# Computed Mutations in a Minibinder against a MaoC-like Domain-Containing Protein

The target is a MaoC-like domain-containing protein from Myxococcota.

Target sequence: MPIPDDFEQESLYAPSQWYVHDVLEIDRDGDRVVALIDTNRIGELVEAQRPWPGHEPHLPGAVAIQVTGTLGNLHALYVLGLKASEGWVGYGTHVRDARFRKMGRIGPPIHATLTATRKRQMQGVWFVNYRFVFEQDGEPVYESEQTAAWRRHPGAAS

Starting design, the first parent sequence: MSEELEEVYKEILEALLELIEEAKKSDEKAALFEYVVDAEGLDITGNDLLDVLEDVAEEVGLDADEQIIHAYGLEPGGKIRLLAYIDFER

A model of the two together, with the target as the first chain:
Amino acid sequence: MPIPDDFEQESLYAPSQWYVHDVLEIDRDGDRVVALIDTNRIGELVEAQRPWPGHEPHLPGAVAIQVTGTLGNLHALYVLGLKASEGWVGYGTHVRDARFRKMGRIGPPIHATLTATRKRQMQGVWFVNYRFVFEQDGEPVYESEQTAAWRRHPGAAS
Amino acid sequence: MSEELEEVYKEILEALLELIEEAKKSDEKAALFEYVVDAEGLDITGNDLLDVLEDVAEEVGLDADEQIIHAYGLEPGGKIRLLAYIDFER
């Protein structure tokens, strides 16, 4: 399915920085989001890769990290109901056990999965632990665990 | 640990002990912990605050991995805000 229309209105980054091109699943009960990275649409960070021997076109590590942010934003909006227009913004902090299992190749799509492994709310702050697994052709290319806190700032909602 | 981080440790420890005491009096099972440091000109990072809270939590008998979800934010003026959800039940 295409990315929902209101995500552009509510996302923390403009579409050019999502690096997610389709949303395949939003599972509210399972706290899971699956999205698609079309590796042919990453843009400048792939186009700028110089063709030295052994330096084949690949998924940039910076794009993988940015996609974890996009997935967190999708989960915050569509699972937790946290709208930037209502003042919700996220503090992203620890990236733990980040591993690039295999080189992500350009051509085949990547399926990027977020699972929220813990979530708690207290006094207008949501705390979430995430697990990320990115797969290409059924094989893992990136994994990490991360934590975020989402806080409502009434002044920012205006 | 630097002298600045030792002072942060003491402040977080005092704040956490106070939070635990208040939770006992109110029979609360969880609480929001918040700590702000002015880090302008100091060698203190947000990761330092996360690490200090984990160490302080272990000192007071909390299991940081099981009972704490914590994060930080960078704010204007060189301030760092530490936020944590603390579950007092195991």

The structures and outcomes described here all come from computer models, and no experiment has yet tested any of them.

## 1. Glutamate at positions 51 and 72

The first variant carries two mutations, glutamate in place of Asp51 on helix 2 and glutamate in place of Tyr72 on strand 2. Together they are predicted to impair binding, and the parent sequence stays as it was. In the parent, Asp51 has no steady contact with the target, while Tyr72 lies only lightly against the target's Tyr91 and Thr93. The model does not place the variant reliably, so its new contacts cannot be read. One possible reason is that a charge at position 72 suits this edge of the target less well than an aromatic ring, but the pair does not separate the two effects.

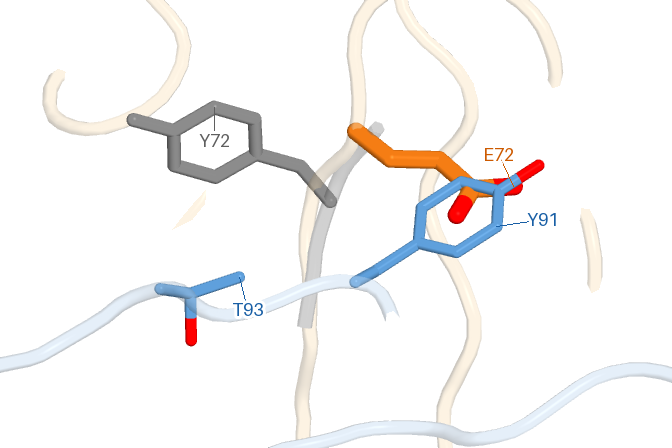
Glutamate in place of Tyr72, laid onto the earlier design's pose, near the target's Tyr91 and Thr93, with the old side chain gray, the new one orange and the target's residues blue. Dashes in these pictures mark polar contacts in a single prediction; the discussion ignores those that don't recur across predictions.

## 2. Isoleucine at 70 and histidine at 75

Here isoleucine in place of His70 is combined with histidine in place of Glu75, both on strand 2. The combination is computed to be unfavorable, and neither mutation is kept. In the parent sequence His70 lightly meets the target's Arg96 and Thr147, and Glu75 grazes its Tyr91. The variant's own pose is too uncertain to show what replaces these contacts. The change removes a negative charge and a polar ring from the strand, which may matter, but the contacts do not settle the cause.

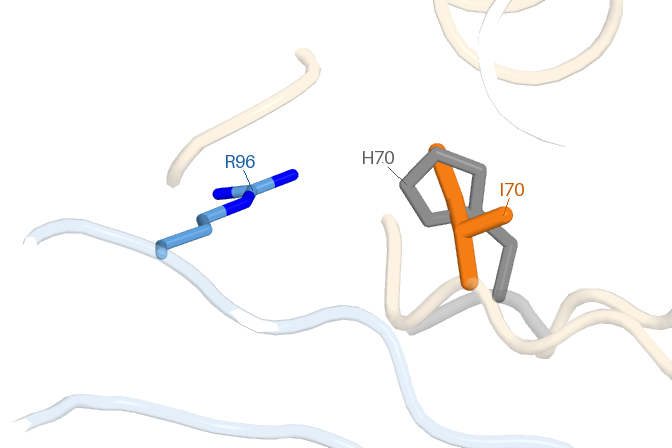
Isoleucine in place of His70, near the target's Arg96.

## 3. Valine at 69 and tryptophan at 71

The next variant places valine at Ile69 and tryptophan at Ala71, again on strand 2. Predicted affinity decreases, so the parent sequence is retained. Ile69 sits against the target's Arg118, Arg120 and Phe127, and Ala71 against its Ala149. With no dependable pose for the variant, only the parent's contacts can guide an explanation. Valine is shorter than isoleucine and tryptophan far bulkier than alanine, so one site may be underfilled and the other overfilled; which of them matters more is unknown.

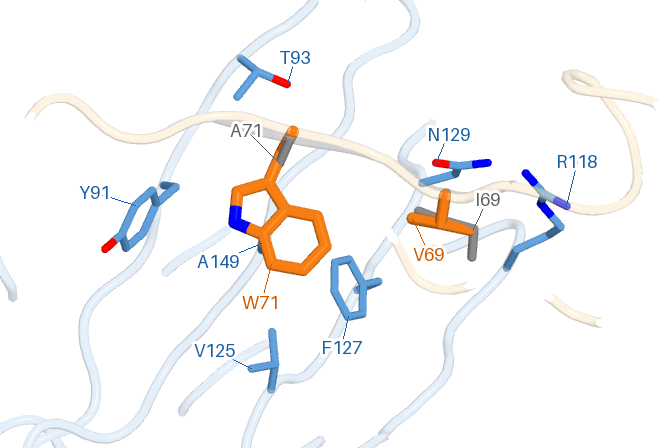
Valine in place of Ile69 and tryptophan in place of Ala71, laid onto the earlier design's pose, among target residues including Arg118, Phe127 and Ala149.

## 4. Glutamate at 50 and lysine at 85

Two mutations introduce charge: glutamate in place of Leu50 on helix 2 and lysine in place of Tyr85 on strand 3. The result is a large predicted loss, and the parent sequence does not change. Leu50 rests against the target's His94, whereas Tyr85 covers its Arg120, Met122 and Phe127. The model offers no trustworthy placement of the new side chains. Lysine gives up an aromatic surface and brings a positive charge towards Arg120, a plausible source of trouble, although the glutamate may be equally to blame.

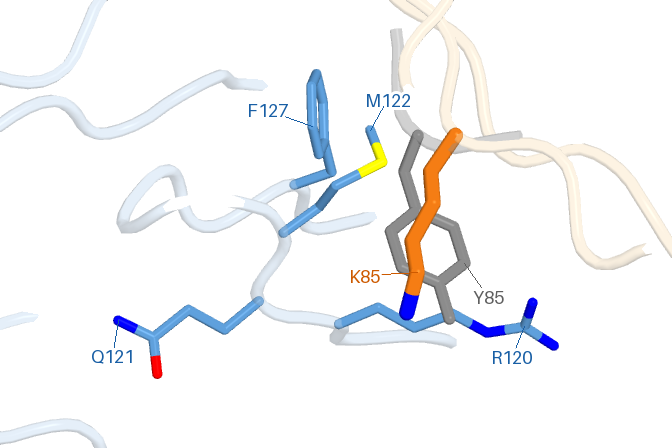
Lysine in place of Tyr85, near the target's Arg120, Gln121, Met122 and Phe127.

## 5. Tyrosine at 84

This variant tests a single mutation, tyrosine in place of Ala84 on strand 3. It is predicted to impair binding and is set aside. Ala84 makes only slight contact with the target's Phe127, so little is lost with the alanine itself. The likelier problem is bulk, since the large ring may not fit where a methyl group does, but the variant's pose is too uncertain to confirm this.

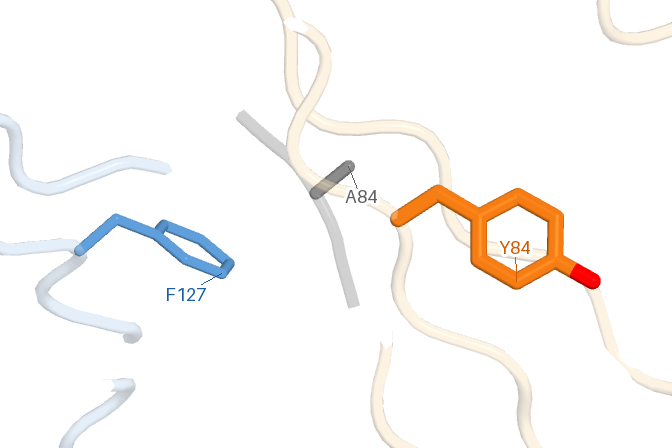
Tyrosine in place of Ala84, near the target's Phe127.

## 6. Leucine at 31

Leucine in place of Ala31, on strand 1, is the only mutation here. It is computed to be unfavorable, leaving the parent sequence in force. The alanine just reaches the target's Met122. A larger apolar side chain might be expected to gain contact there, yet the model finds no reliable arrangement for it. Crowding is a reasonable inference, not something the contacts show.

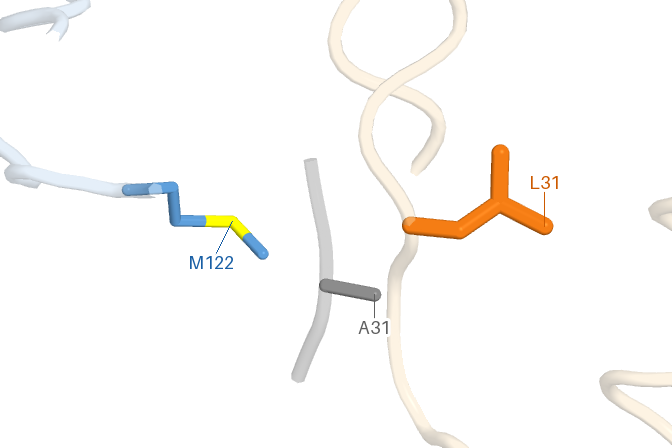
Leucine in place of Ala31, near the target's Met122.

## 7. Methionine at 69

Methionine now replaces Ile69 on strand 2, with no other mutation. Predicted affinity increases, and the variant becomes the new parent sequence. The isoleucine lies against the target's Arg118, Arg120 and Phe127; the methionine keeps all of these and also reaches Val128 and Asn129. Its longer, flexible, apolar side chain probably accounts for the wider modelled contact.

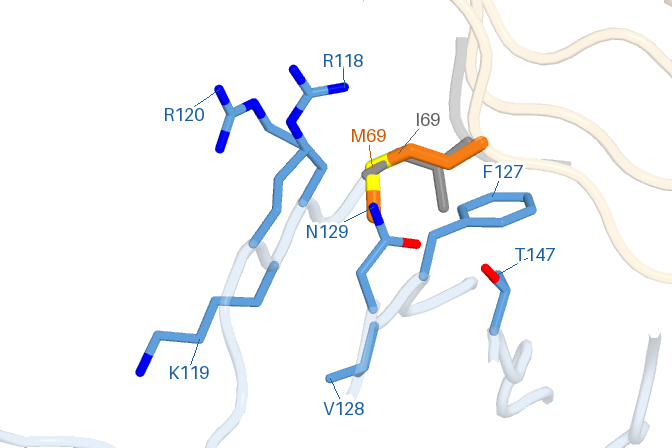
Methionine in place of Ile69, among target residues including Arg118, Arg120, Phe127, Val128 and Asn129.

## 8. Tyrosine at 47 and valine at 81

Built on Met69, this variant adds tyrosine in place of Asn47 on helix 2 and valine in place of Arg81 on strand 3. The pair is predicted to improve binding, and both mutations are carried forward. Asn47 only skims the target's His94, while Tyr47 lies firmly against it. Arg81 sits near the target's Arg151, positive charge beside positive charge; Val81 instead meets Tyr91. Removing that repulsion and adding an aromatic contact could each contribute, but their shares cannot be divided.

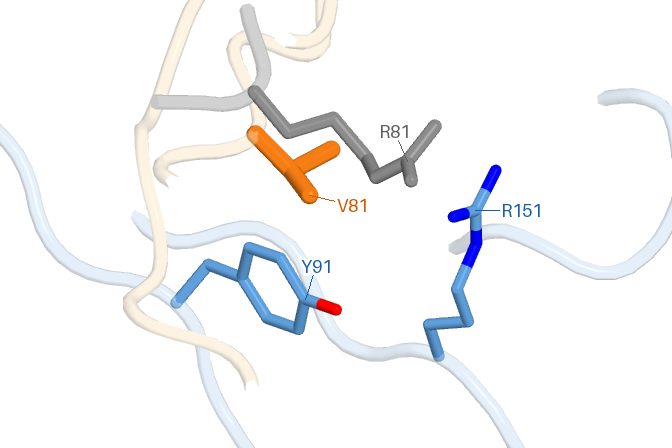
Valine in place of Arg81, near the target's Tyr91 and Arg151.

## 9. Arginine at 72

Arginine in place of Tyr72 is tested alone on the updated parent sequence. It brings a large predicted loss and is not kept. In this parent, Tyr72 on strand 2 pairs with the target's Gly92 through a hydrogen bond between the two backbones. The variant has no dependable pose, so whether that bond survives is unclear. A long, charged side chain may be poorly suited to this position.

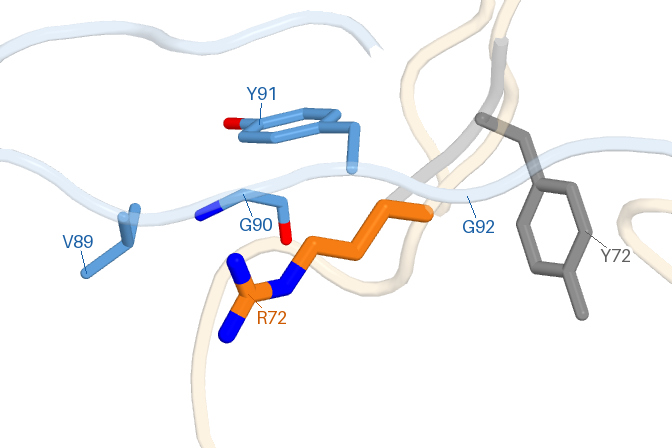
Arginine in place of Tyr72, laid onto the earlier design's pose, near the target's Val89, Gly90, Tyr91 and Gly92.

## 10. Histidine at 50 and phenylalanine at 72

Histidine in place of Leu50 is paired with phenylalanine in place of Tyr72. Predicted affinity decreases greatly, and the parent sequence stands. Leu50 lies against the target's Thr93 and His94, but His50 keeps only the His94 contact, and the neighboring Tyr47 loses its own hold on His94. Phe72 preserves the backbone hydrogen bond with Gly92. The visible losses therefore lie around helix 2, where a polar ring may replace leucine poorly, though the phenylalanine is not cleared by this test.

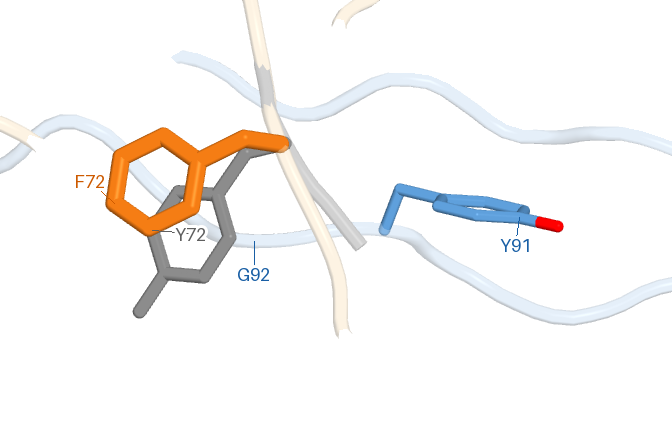
Phenylalanine in place of Tyr72, near the target's Tyr91 and Gly92.

## 11. Alanine at 72

A third replacement on this parent sequence, alanine in place of Tyr72, is made by itself. It is computed to be favorable and joins the parent sequence. The backbone hydrogen bond with the target's Gly92 remains, so the tyrosine ring is not needed for it. Elsewhere, the binder's Glu75 now lies against Tyr91 and His153, and Leu83 gains contact with Ala149. The smaller side chain may let the neighboring strands settle closer to the target.

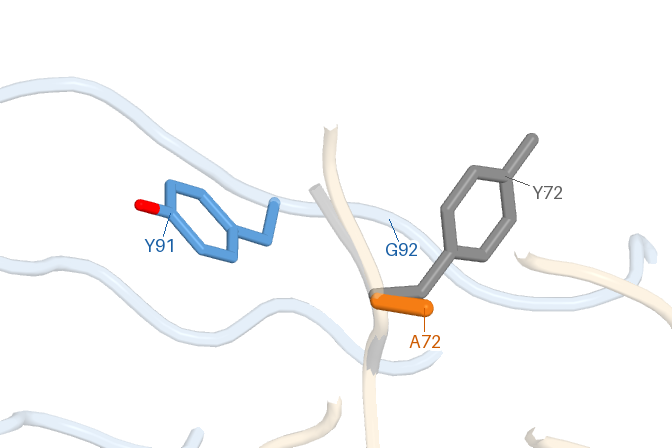
Alanine in place of Tyr72, near the target's Tyr91 and Gly92.

## 12. Methionine at 32

Methionine in place of Leu32, on strand 1, is the sole mutation. Predicted affinity is essentially unchanged, and the parent sequence keeps its leucine. Leu32 touches the target's Met122, Gln123 and Phe127; Met32 holds these and adds Val125. Both side chains are apolar and similar in size, which fits the near-equal result, and the extra contact brings no clear predicted benefit.

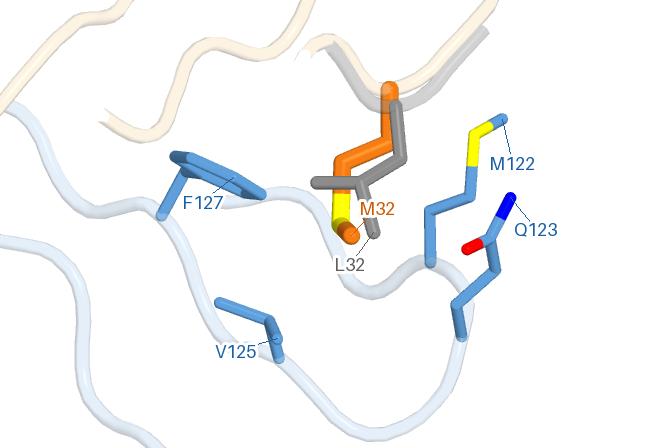
Methionine in place of Leu32, near the target's Met122, Gln123, Val125 and Phe127.

## 13. Proline at 50 and isoleucine at 83

Proline in place of Leu50 is combined with isoleucine in place of Leu83 on strand 3. The two together are predicted to impair binding severely, so neither is adopted. Ile83 retains every contact of Leu83, with the target's Tyr91, Phe127, Ala149 and Arg151. Around helix 2, however, Pro50 loses Thr93, Tyr47 leaves His94, and Asp51 gives up its hydrogen bond to His94. His70 gains contact with His94 but loses its backbone hydrogen bond to Thr93. Proline tends to disturb helices, which may explain these losses, though the pair leaves isoleucine's effect open.

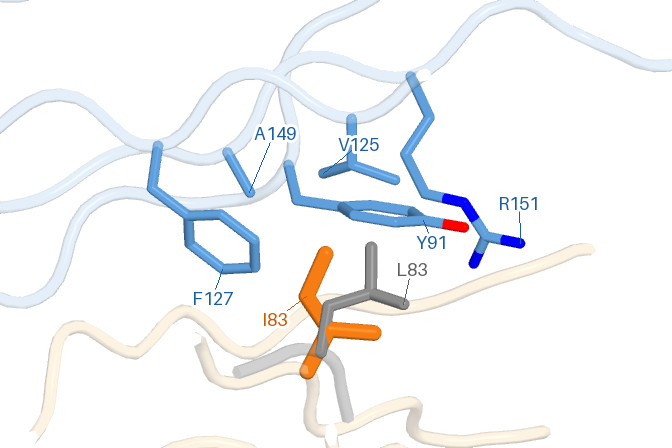
Isoleucine in place of Leu83, near the target's Tyr91, Val125, Phe127, Ala149 and Arg151.

## 14. Aspartate at 69

Aspartate replaces Met69 on strand 2, again as a single mutation. The change carries a large predicted loss, and methionine remains. Met69 spans the target's Arg118, Arg120, Phe127, Val128 and Asn129, while the aspartate variant has no reliable pose. Although a negative charge might seem welcome beside two arginines, the short, charged side chain cannot replace methionine's long apolar surface, a likely reason for the loss.

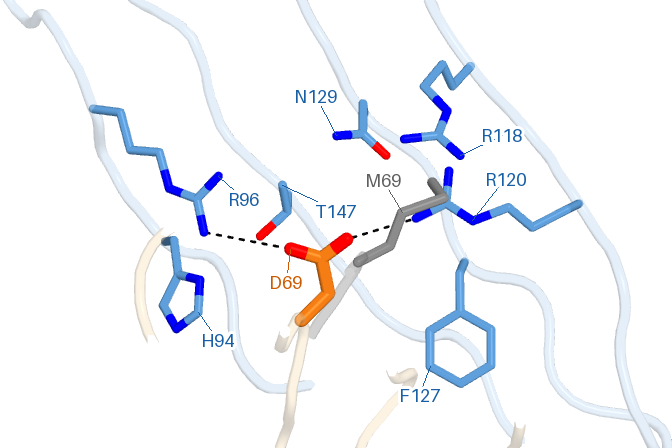
Aspartate in place of Met69, among target residues including Arg118, Arg120, Phe127 and Asn129.

## 15. Valine at 84

Valine in place of Ala84, on strand 3, is tried alone. It is computed to be strongly unfavorable, and the alanine stays. As before, Ala84 meets the target's Phe127 only slightly, and the variant's pose is unreliable. Since valine is only modestly larger than alanine, the result suggests that this position has little room for added bulk.

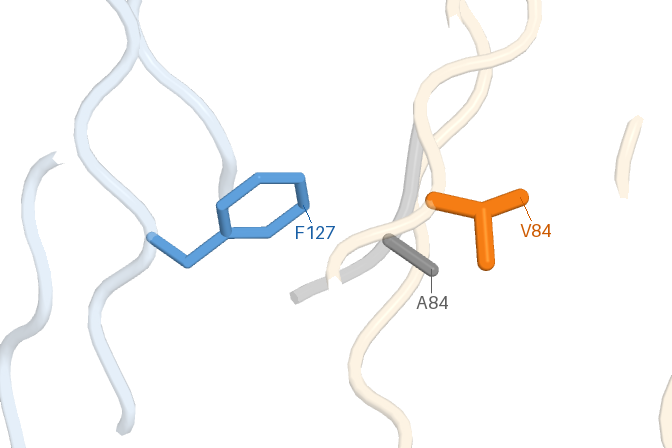
Valine in place of Ala84, near the target's Phe127.

## 16. Methionine at 32 and glutamate at 51

Methionine in place of Leu32 returns, now with glutamate in place of Asp51. The pair leaves predicted affinity about level, and the parent sequence is not replaced. Met32 again adds Val125 to the contacts with Met122, Gln123 and Phe127. Asp51 hydrogen-bonds to the target's His94, whereas Glu51 only brushes it; the binder's Glu54 forms a hydrogen bond to His94 instead. That exchange may help explain the balance.

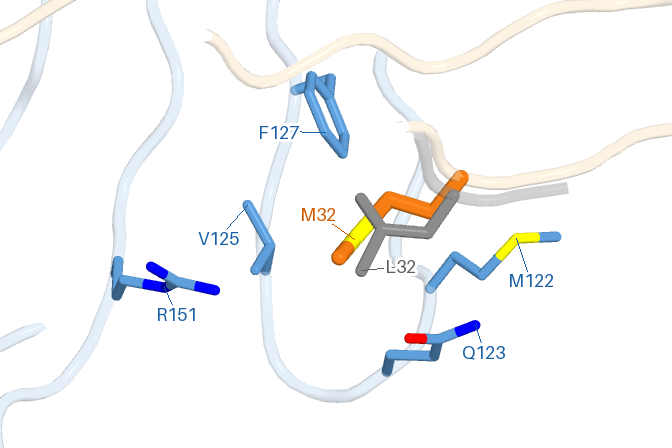
Methionine in place of Leu32, near target residues including Met122, Gln123, Val125 and Phe127.

## The best design

The overall best is the parent sequence established with Ala72. It differs from the starting design by Tyr47, Met69, Ala72 and Val81, and its predicted gain over that design is large. The model places its interface with confidence.

Final design: MSEELEEVYKEILEALLELIEEAKKSDEKAALFEYVVDAEGLDITGYDLLDVLEDVAEEVGLDADEQIMHAAGLEPGGKIVLLAYIDFER

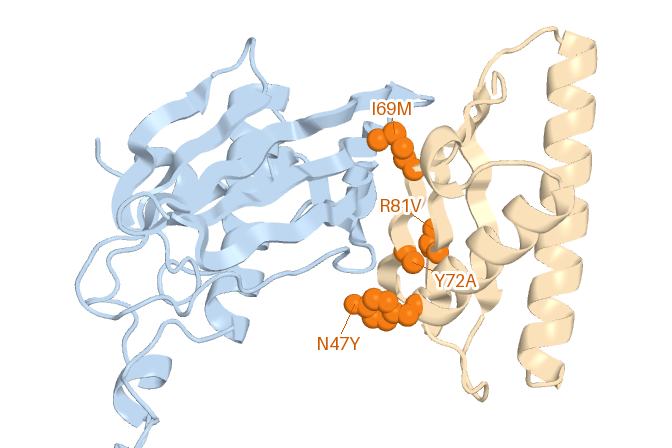
The whole final complex, with the target pale blue, the binder pale orange and the side chains that differ from the start shown as orange spheres.

## What this target wants from a binder

The predictions favor an apolar center on the binder's strands. Position 69 wants a long, flexible, apolar side chain: methionine surpasses isoleucine, aspartate fails, and valine does poorly alongside Trp71. Leucine or methionine serves at 32. Leu83 and Tyr85 cover much of the same surface, around Phe127, and lysine at 85 is best avoided, though it was tested only together with Glu50.

Some positions call for small side chains. Ala84 tolerates neither tyrosine nor valine, and Ala31 does not accept leucine. At 72, alanine is favored while arginine is strongly disfavored; the backbone bond to Gly92 matters more clearly than any side chain there.

Around His94, the predictions favor Tyr47 and Leu50, with an acidic residue at 51. Glutamate, histidine and proline at 50 all accompany large predicted losses, but always with a second mutation. Near Arg151, Glu34 forms a salt bridge, and Val81 appears better suited than a positive charge, although its gain arrives together with Tyr47.